The target is a rubrerythrin diiron-binding domain-containing protein from Magnetospirillum, possibly a single domain of it: MTELAHFLAHALALENQASQRYGELARHLDLVGNHDTAALFGKMADFSRMHADEINTIAKPHAPLPVLQPWQYEWTTPEPPEVGDSSLVGTTTSVRQALGLAIANERRGWEYYNHIAVTATDGETRRLARTFATEEAEHVLTLERWLTALRPNIV

The starting design is a 63-residue minibinder: MTREEAMEIVNEALESPEYQELLSKAKKITSDDEESVAKRVRMYDELKLMFQKAAAKAVALLN

Backbone model:
């Protein structure tokens, strides 16, 4: 099994899981009546899916990829907020929790990609990992700015 | 500012010439070699960043 094949399998799992998680967040935000923020997270799911599609394209010559176990790529993530009394669940609180999850996911992806960019011996693997790490770092910063822009929930 | 007005900022960004031209350029890269795929990934990532910046601006104006 090549370094590249293992990297592509891990990257694909991260992006597929991110897309699934963003979709779940969007659904929960819809259920609590925050349809506008739900649409934002639906778009985040779309971007993760687009990345997964490109990874699958690179992966075609290396198929079948190794099957990773969940603990090899999953990160600890908070559960999405439970659906409760929607009039009492502040949209800012639900959005803050969703952004915290998104930041954790993007940061975990960055940590993995950066680690491979530094440690990989295969040149193609290093180049892809460096590209993905650089992009994830910018996404983490932008999500953190989004979180900072939210009004604090004083409760 | 209403929530609808704030969300229009995001919609305007996604409909902007800058966003649409970059999306079109990414779709025109049809080769599947490593260099072409990496280029599409970078372009889709720039689109994602444009979206995230607009979303952050929209949320800031709601406050």

The site is largely helical. The binder's third helix runs from target Ile58 and Glu124, past Glu54, Phe47 and His139, to a hydrophobic patch around Leu40 and Trp146, while its first helix meets target Asp36 and Leu40. All structures here are computer models, and the effects on binding are predicted from them rather than measured. Each variant makes replacements in the parent sequence, the best binder so far.

## Variant 1: M7L

What does M7L do in the first helix? It is expected to reduce affinity. Binder Met7 rests against target Asp36 and Leu40, whereas leucine keeps only Asp36. The shorter, branched side chain probably lacks the reach for the hydrophobic patch.

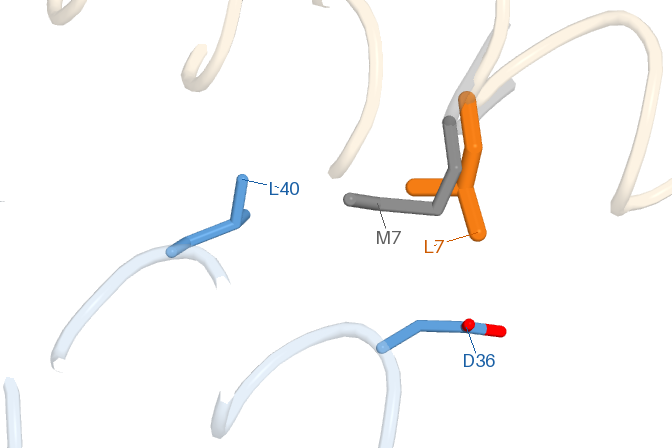
M7L beside target Asp36 and Leu40, with the old side chain gray, the new one orange and target residues blue. Only one of the repeated predictions is pictured each time, with dashes for its possible hydrogen bonds; the text follows the consensus of the predictions, so the two can differ.

## Variant 2: R3F and K53A

How do R3F and K53A fare together? Predicted binding is much weaker. In the parent sequence, Arg3 contacts target Asp36 and Lys53 grazes target Thr142. The variant has no reliable placement, so the cause is unclear, although phenylalanine is a less natural partner for aspartate than arginine is.

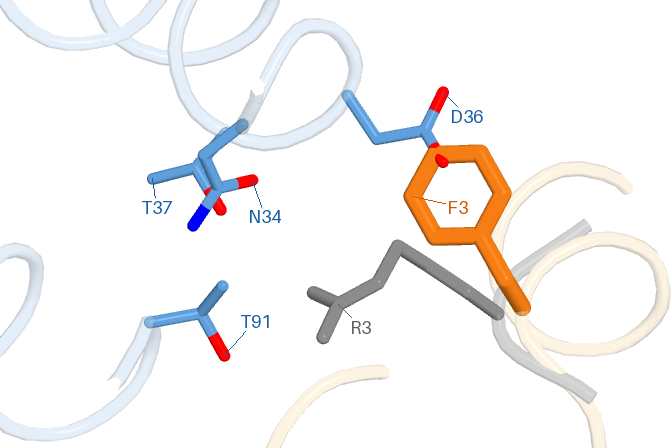
R3F overlaid on the parent pose, near target Asn34, Asp36, Thr37 and Thr91.

## Variant 3: E34F

What follows from E34F, early in the third helix? It is expected to enhance affinity, and this variant becomes the parent sequence. Binder Glu34 forms a salt bridge with target Arg127 but sits near the like charge of Glu124. Phenylalanine lies against target Ile58, Glu124 and Leu128, while binder Glu35 takes over the bridge. The gain plausibly comes from easing repulsion and covering hydrophobic surface.

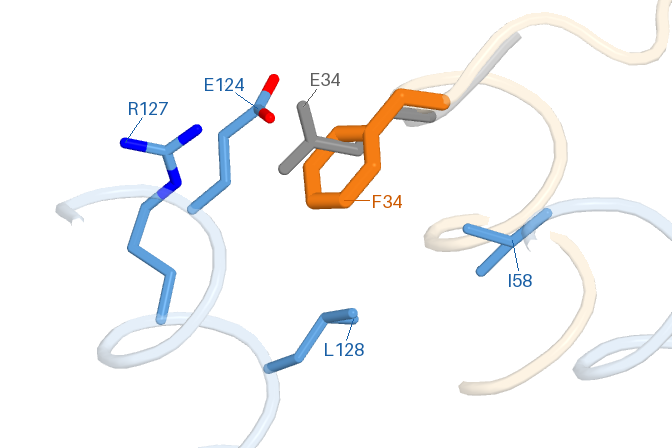
E34F among target Ile58, Glu124, Arg127 and Leu128.

## Variant 4: K48G and A55R

What happens with K48G and A55R in the third helix? This is expected to be a much weaker binder, and its pose is uncertain. Glycine removes the Lys48 side chain, which touches target Met44, Phe47 and His139 and pairs with Glu106. Arginine adds bulk and charge where binder Ala55 meets target Leu40 and Trp146. Either could be responsible.

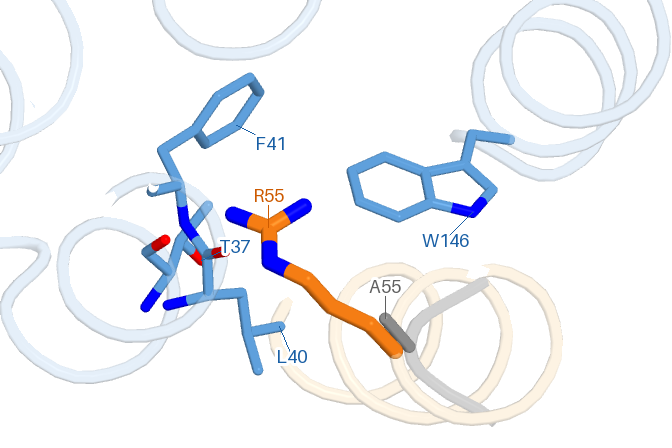
A55R overlaid on the parent pose, near target Thr37, Leu40, Phe41 and Trp146.

## Variant 5: Y19H

How does the second helix respond to Y19H? Predicted binding is far weaker. Binder Tyr19 only brushes target Phe47, and histidine makes no consistent contact. So small a difference at the interface does not explain the loss.

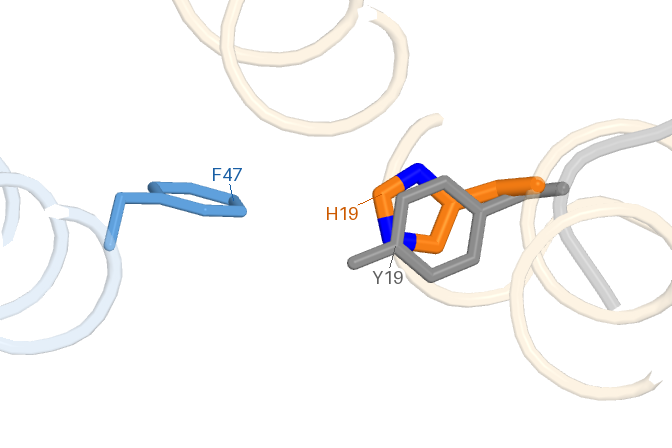
Y19H beside target Phe47.

## Variant 6: M7L and A58P

What if M7L is paired with A58P? The pair is expected to reduce affinity sharply, and no dependable complex emerges. Binder Ala58 has only a light contact with target Leu40, but proline lacks the backbone hydrogen bond donor a helix uses. It may distort the third helix, adding to the cost of M7L.

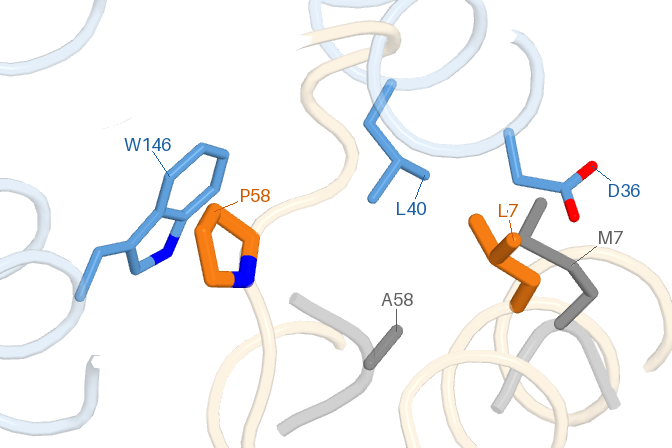
M7L and A58P overlaid on the parent pose, near target Asp36, Leu40 and Trp146.

## Variant 7: F34E and Q52K

Where do F34E and Q52K lead? Predicted binding is much weaker, with no settled pose. F34E undoes the favorable replacement beside target Ile58 and Leu128. Q52K puts a charge where binder Gln52 contacts target Met44, His139 and Thr142, though its own share of the loss is unknown.

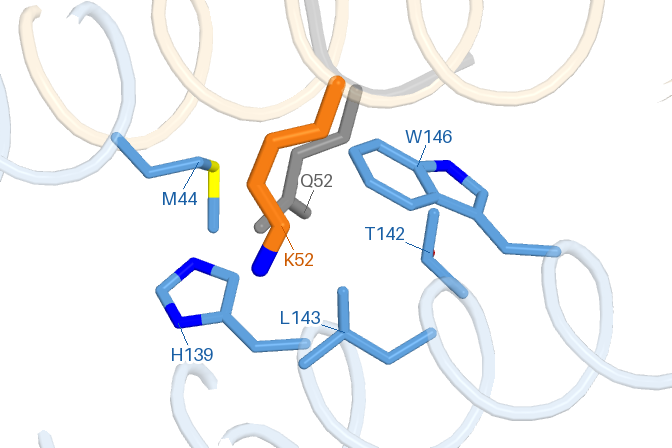
Q52K overlaid on the parent pose, near target Met44, His139, Thr142, Leu143 and Trp146.

## Variant 8: A55L

What is the effect of A55L alone? It is expected to reduce affinity greatly. Binder Ala55 nestles against target Leu40 and Trp146, and with leucine the binder cannot be placed reliably. Leucine suits these neighbors chemically, so the likely problem is space, which also fits the variant containing A55R.

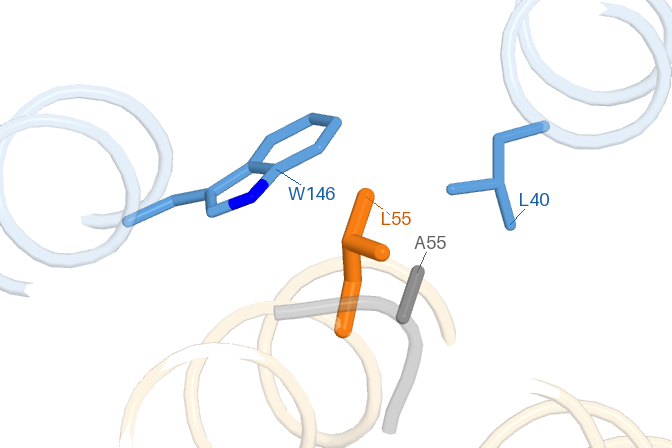
A55L beside target Leu40 and Trp146.

## Variant 9: L47F

How does L47F fare in the middle of the third helix? The variant is expected to be a far weaker binder. Binder Leu47 just skims target Phe47, and the larger ring leaves the pose unresolved. It may disturb the binder's own packing, but the contacts offer no clear explanation.

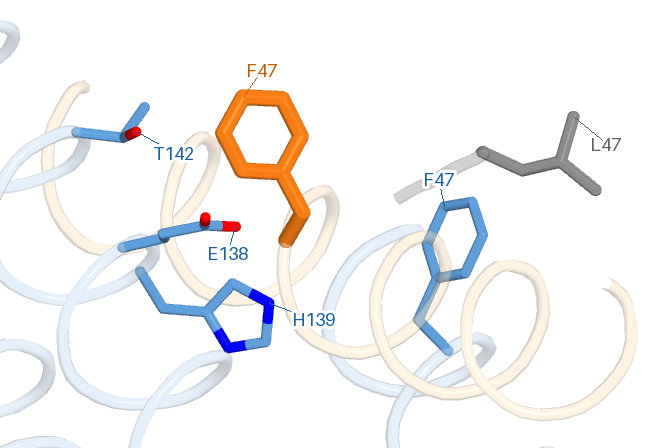
Binder L47F overlaid on the parent pose, near target Phe47, Glu138, His139 and Thr142.

## Variant 10: F34H and R40K

What do F34H and R40K do together? They are expected to reduce affinity substantially. Binder His34 keeps target Ile58 and gains a hydrogen bond to Glu124, but loses Leu128. Binder Lys40 preserves the salt bridge to target Glu54. Poorer hydrophobic coverage may outweigh the new bond, although R40K could also contribute.

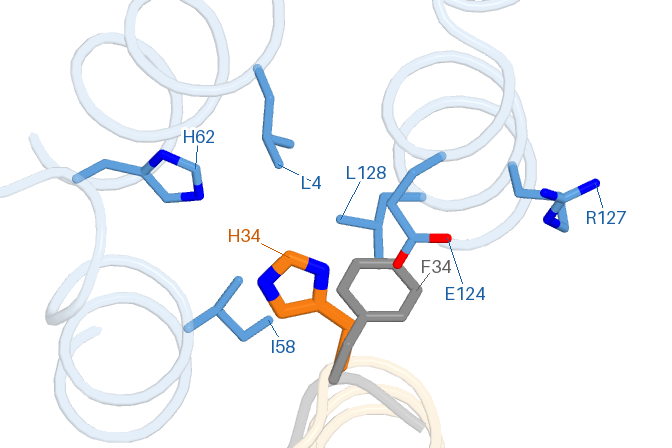
F34H among target residues including Ile58, Glu124, Arg127 and Leu128.

## Variant 11: Q52Y

What does Q52Y bring? Predicted binding is weaker. Tyrosine keeps target Met44, His139 and Thr142, adds Leu143 and hydrogen bonds to Glu106. However, the backbone hydrogen bond to target Trp146 disappears, and binder Lys48 loses target Met44. The rigid ring may gain its contacts by shifting its surroundings.

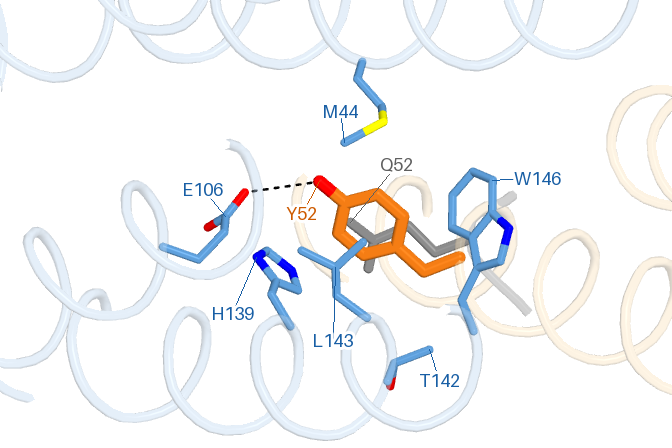
Q52Y among target Met44, Glu106, His139, Thr142, Leu143 and Trp146.

## Variant 12: M7Q, L47I and L49M

How do M7Q, L47I and L49M combine? The result is expected to be a much weaker binder. Binder Ile47 engages target Phe47 more fully, and binder Met49 extends beyond target Glu138 to His139 and Thr142. Binder Gln7, however, loses target Leu40 and hardly reaches Asp36. That echoes M7L, but the three effects cannot be separated.

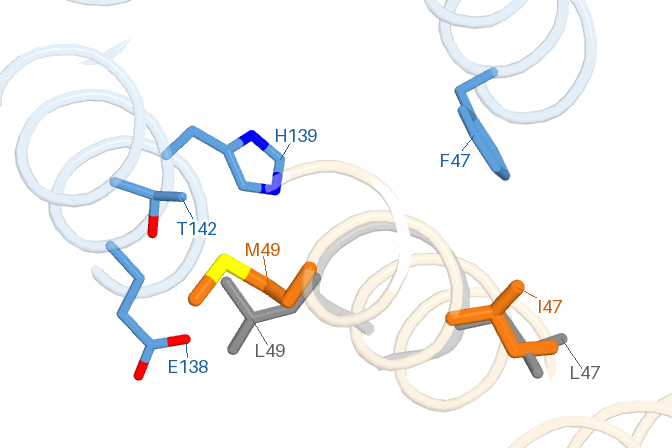
L49M and L47I near target Phe47, Glu138, His139 and Thr142.

## Variant 13: Y44N

What comes of Y44N? Predicted binding is far weaker, and the binder finds no well-defined position. Binder Tyr44 lies across target Met50 and Glu54. Asparagine is probably too short and polar to cover that surface, and it is also less suited to a helix.

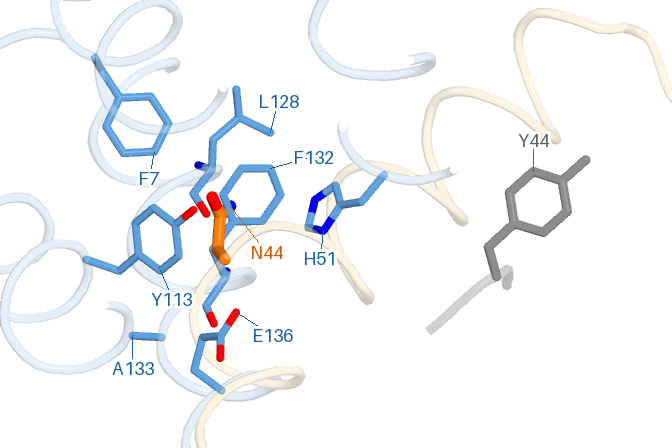
Y44N overlaid on the parent pose, with target residues including His51, Leu128 and Phe132.

## Variant 14: K48E and F51Q

What about K48E with F51Q? They are expected to reduce affinity greatly, leaving no trustworthy pose. K48E reverses the charge that pairs with target Glu106. F51Q removes a ring that spans target Leu40, Lys43, Met44 and Phe47. Repulsion and lost hydrophobic contact are both plausible causes.

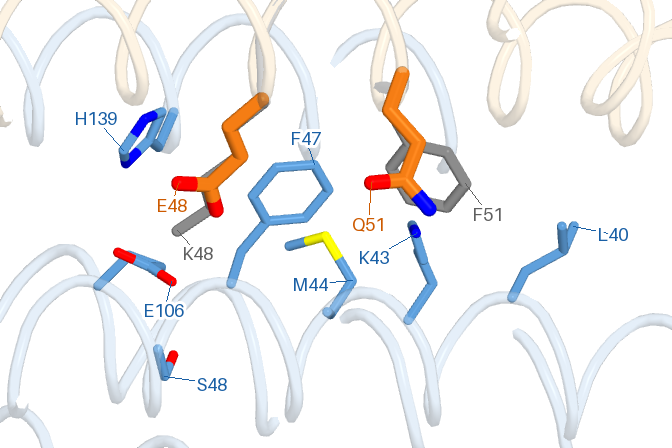
F51Q and K48E overlaid on the parent pose, with target residues including Leu40, Met44, Phe47 and Glu106.

## Variant 15: V37T, K48I and F51W

How does the design respond to V37T, K48I and F51W? Predicted binding is much weaker. With the complex poorly defined, each replacement is suspect. Threonine adds polarity where binder Val37 meets target Glu54, Thr57 and Ile58, isoleucine removes the charge of Lys48, and tryptophan may overfill the space of Phe51.

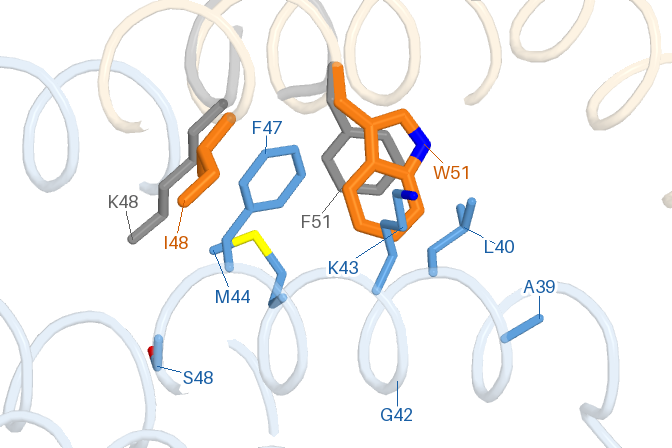
F51W and K48I overlaid on the parent pose, with target residues including Leu40, Lys43, Met44 and Phe47.

## Variant 16: V41I and K48R

What happens with V41I and K48R? This is expected to be a much stronger binder, and both replacements are carried forward. Binder Ile41 keeps target His51 and Glu54 and also reaches Phe132. Binder Arg48 gives up target Met44 but retains Phe47, His139 and the Glu106 salt bridge. Slightly larger side chains of similar chemistry may fill the interface better, though neither can be credited alone.

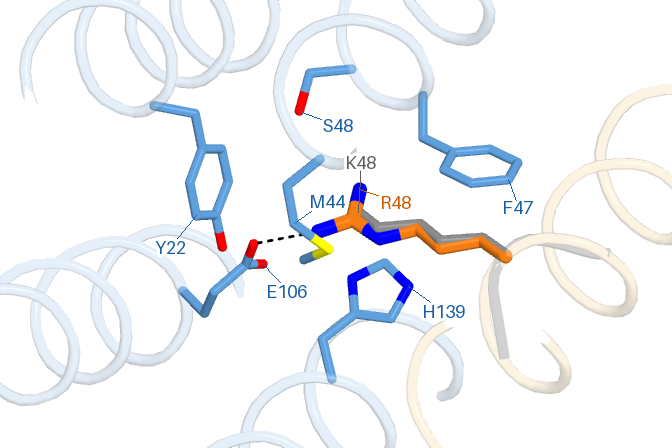
K48R among target residues including Met44, Phe47, Glu106 and His139.

## Variant 17: R3G and Y19K

Where do R3G and Y19K lead? Predicted binding is far weaker. Binder position 3 grazes target Asp36 either way, and Lys19 loses a faint contact with target Phe47. These changes explain little. Elsewhere, binder Gln52 loses target Met44 and its bond to Trp146, suggesting an indirect effect on the binder's shape or seating.

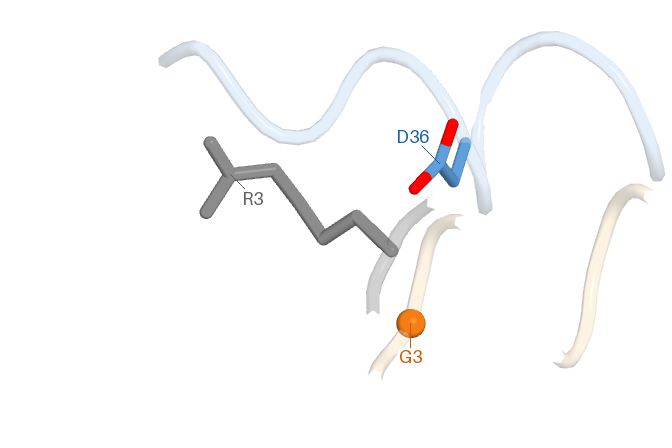
R3G beside target Asp36.

## Variant 18: R40I, I41T and N63Y

What do R40I, I41T and N63Y produce? The combination is expected to reduce affinity sharply. Binder Ile40 cannot form the salt bridge to target Glu54, and binder Thr41 loses touch with that residue. At the binder's end, Tyr63 gives up hydrogen bonds to target Thr37 and Thr92 while gaining one to Arg151. Any of these losses could matter.

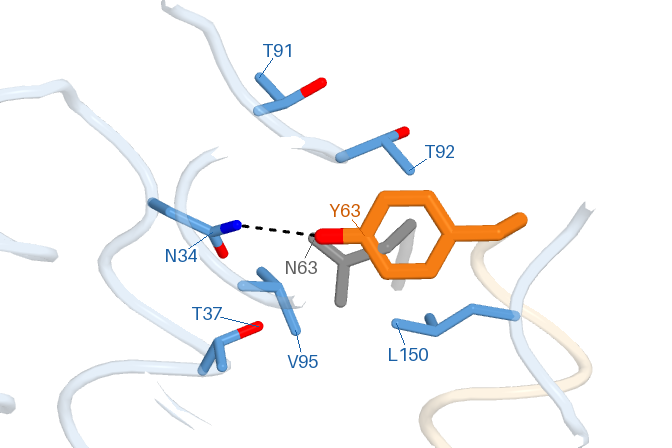
N63Y among target Asn34, Thr37, Thr91, Thr92, Val95 and Leu150.

## Variant 19: A38E, Q52M and A56G

How do A38E, Q52M and A56G fare? Predicted binding is stronger, and all three are kept. Binder Ala38 scarcely reaches target Leu128, whereas glutamate rests on it and pairs with Arg127 in place of binder Glu35. Binder Met52 adds target His139 and Leu143 and, unlike tyrosine, preserves the backbone bond to Trp146. These gains may outweigh the lighter contact of binder Gly56 with Trp146 and the loss of binder Arg48's bridge to target Glu106, but no replacement is isolated.

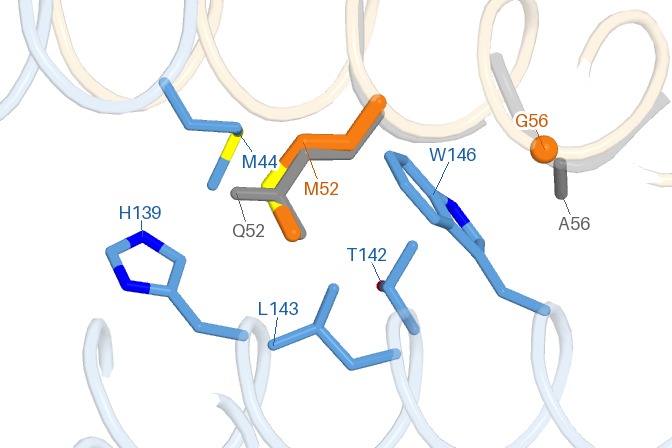
Q52M and A56G near target Met44, His139, Thr142, Leu143 and Trp146.

## The final design and what the target wants

Variant 19 is the best overall. It carries E34F, A38E, V41I, K48R, Q52M and A56G, and is expected to be a much stronger binder than the starting design.

Final sequence: MTREEAMEIVNEALESPEYQELLSKAKKITSDDFESVEKRIRMYDELRLMFMKAAGKAVALLN

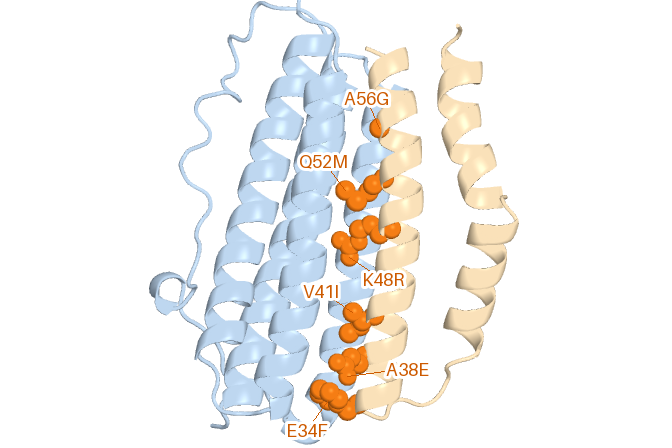
The final complex, with the target pale blue, the binder pale orange and side chains that differ from the start as orange spheres.

The predictions favor a third helix whose hydrophobic side chains match the available space. Single replacements support binder Phe34 against target Ile58 and Leu128, Tyr44 against target Met50, and a small Ala55 against target Leu40 and Trp146. In the first helix, they support Met7, which reaches target Leu40.

Combined replacements point, less certainly, to hydrophobic Val37, Ile41 and Phe51 and a flexible Met52 on the binder. They also favor binder Glu38 opposite target Arg127, Arg40 opposite target Glu54, and a long, positive Arg48 along target Phe47 and His139.

The predictions argue against bulk at binder position 55, tyrosine at 52, small polar side chains in place of the interface rings and, probably, proline within the third helix. They also favor keeping binder Tyr19 and Leu47, where the replacements tried alone are costly despite little contact with the target.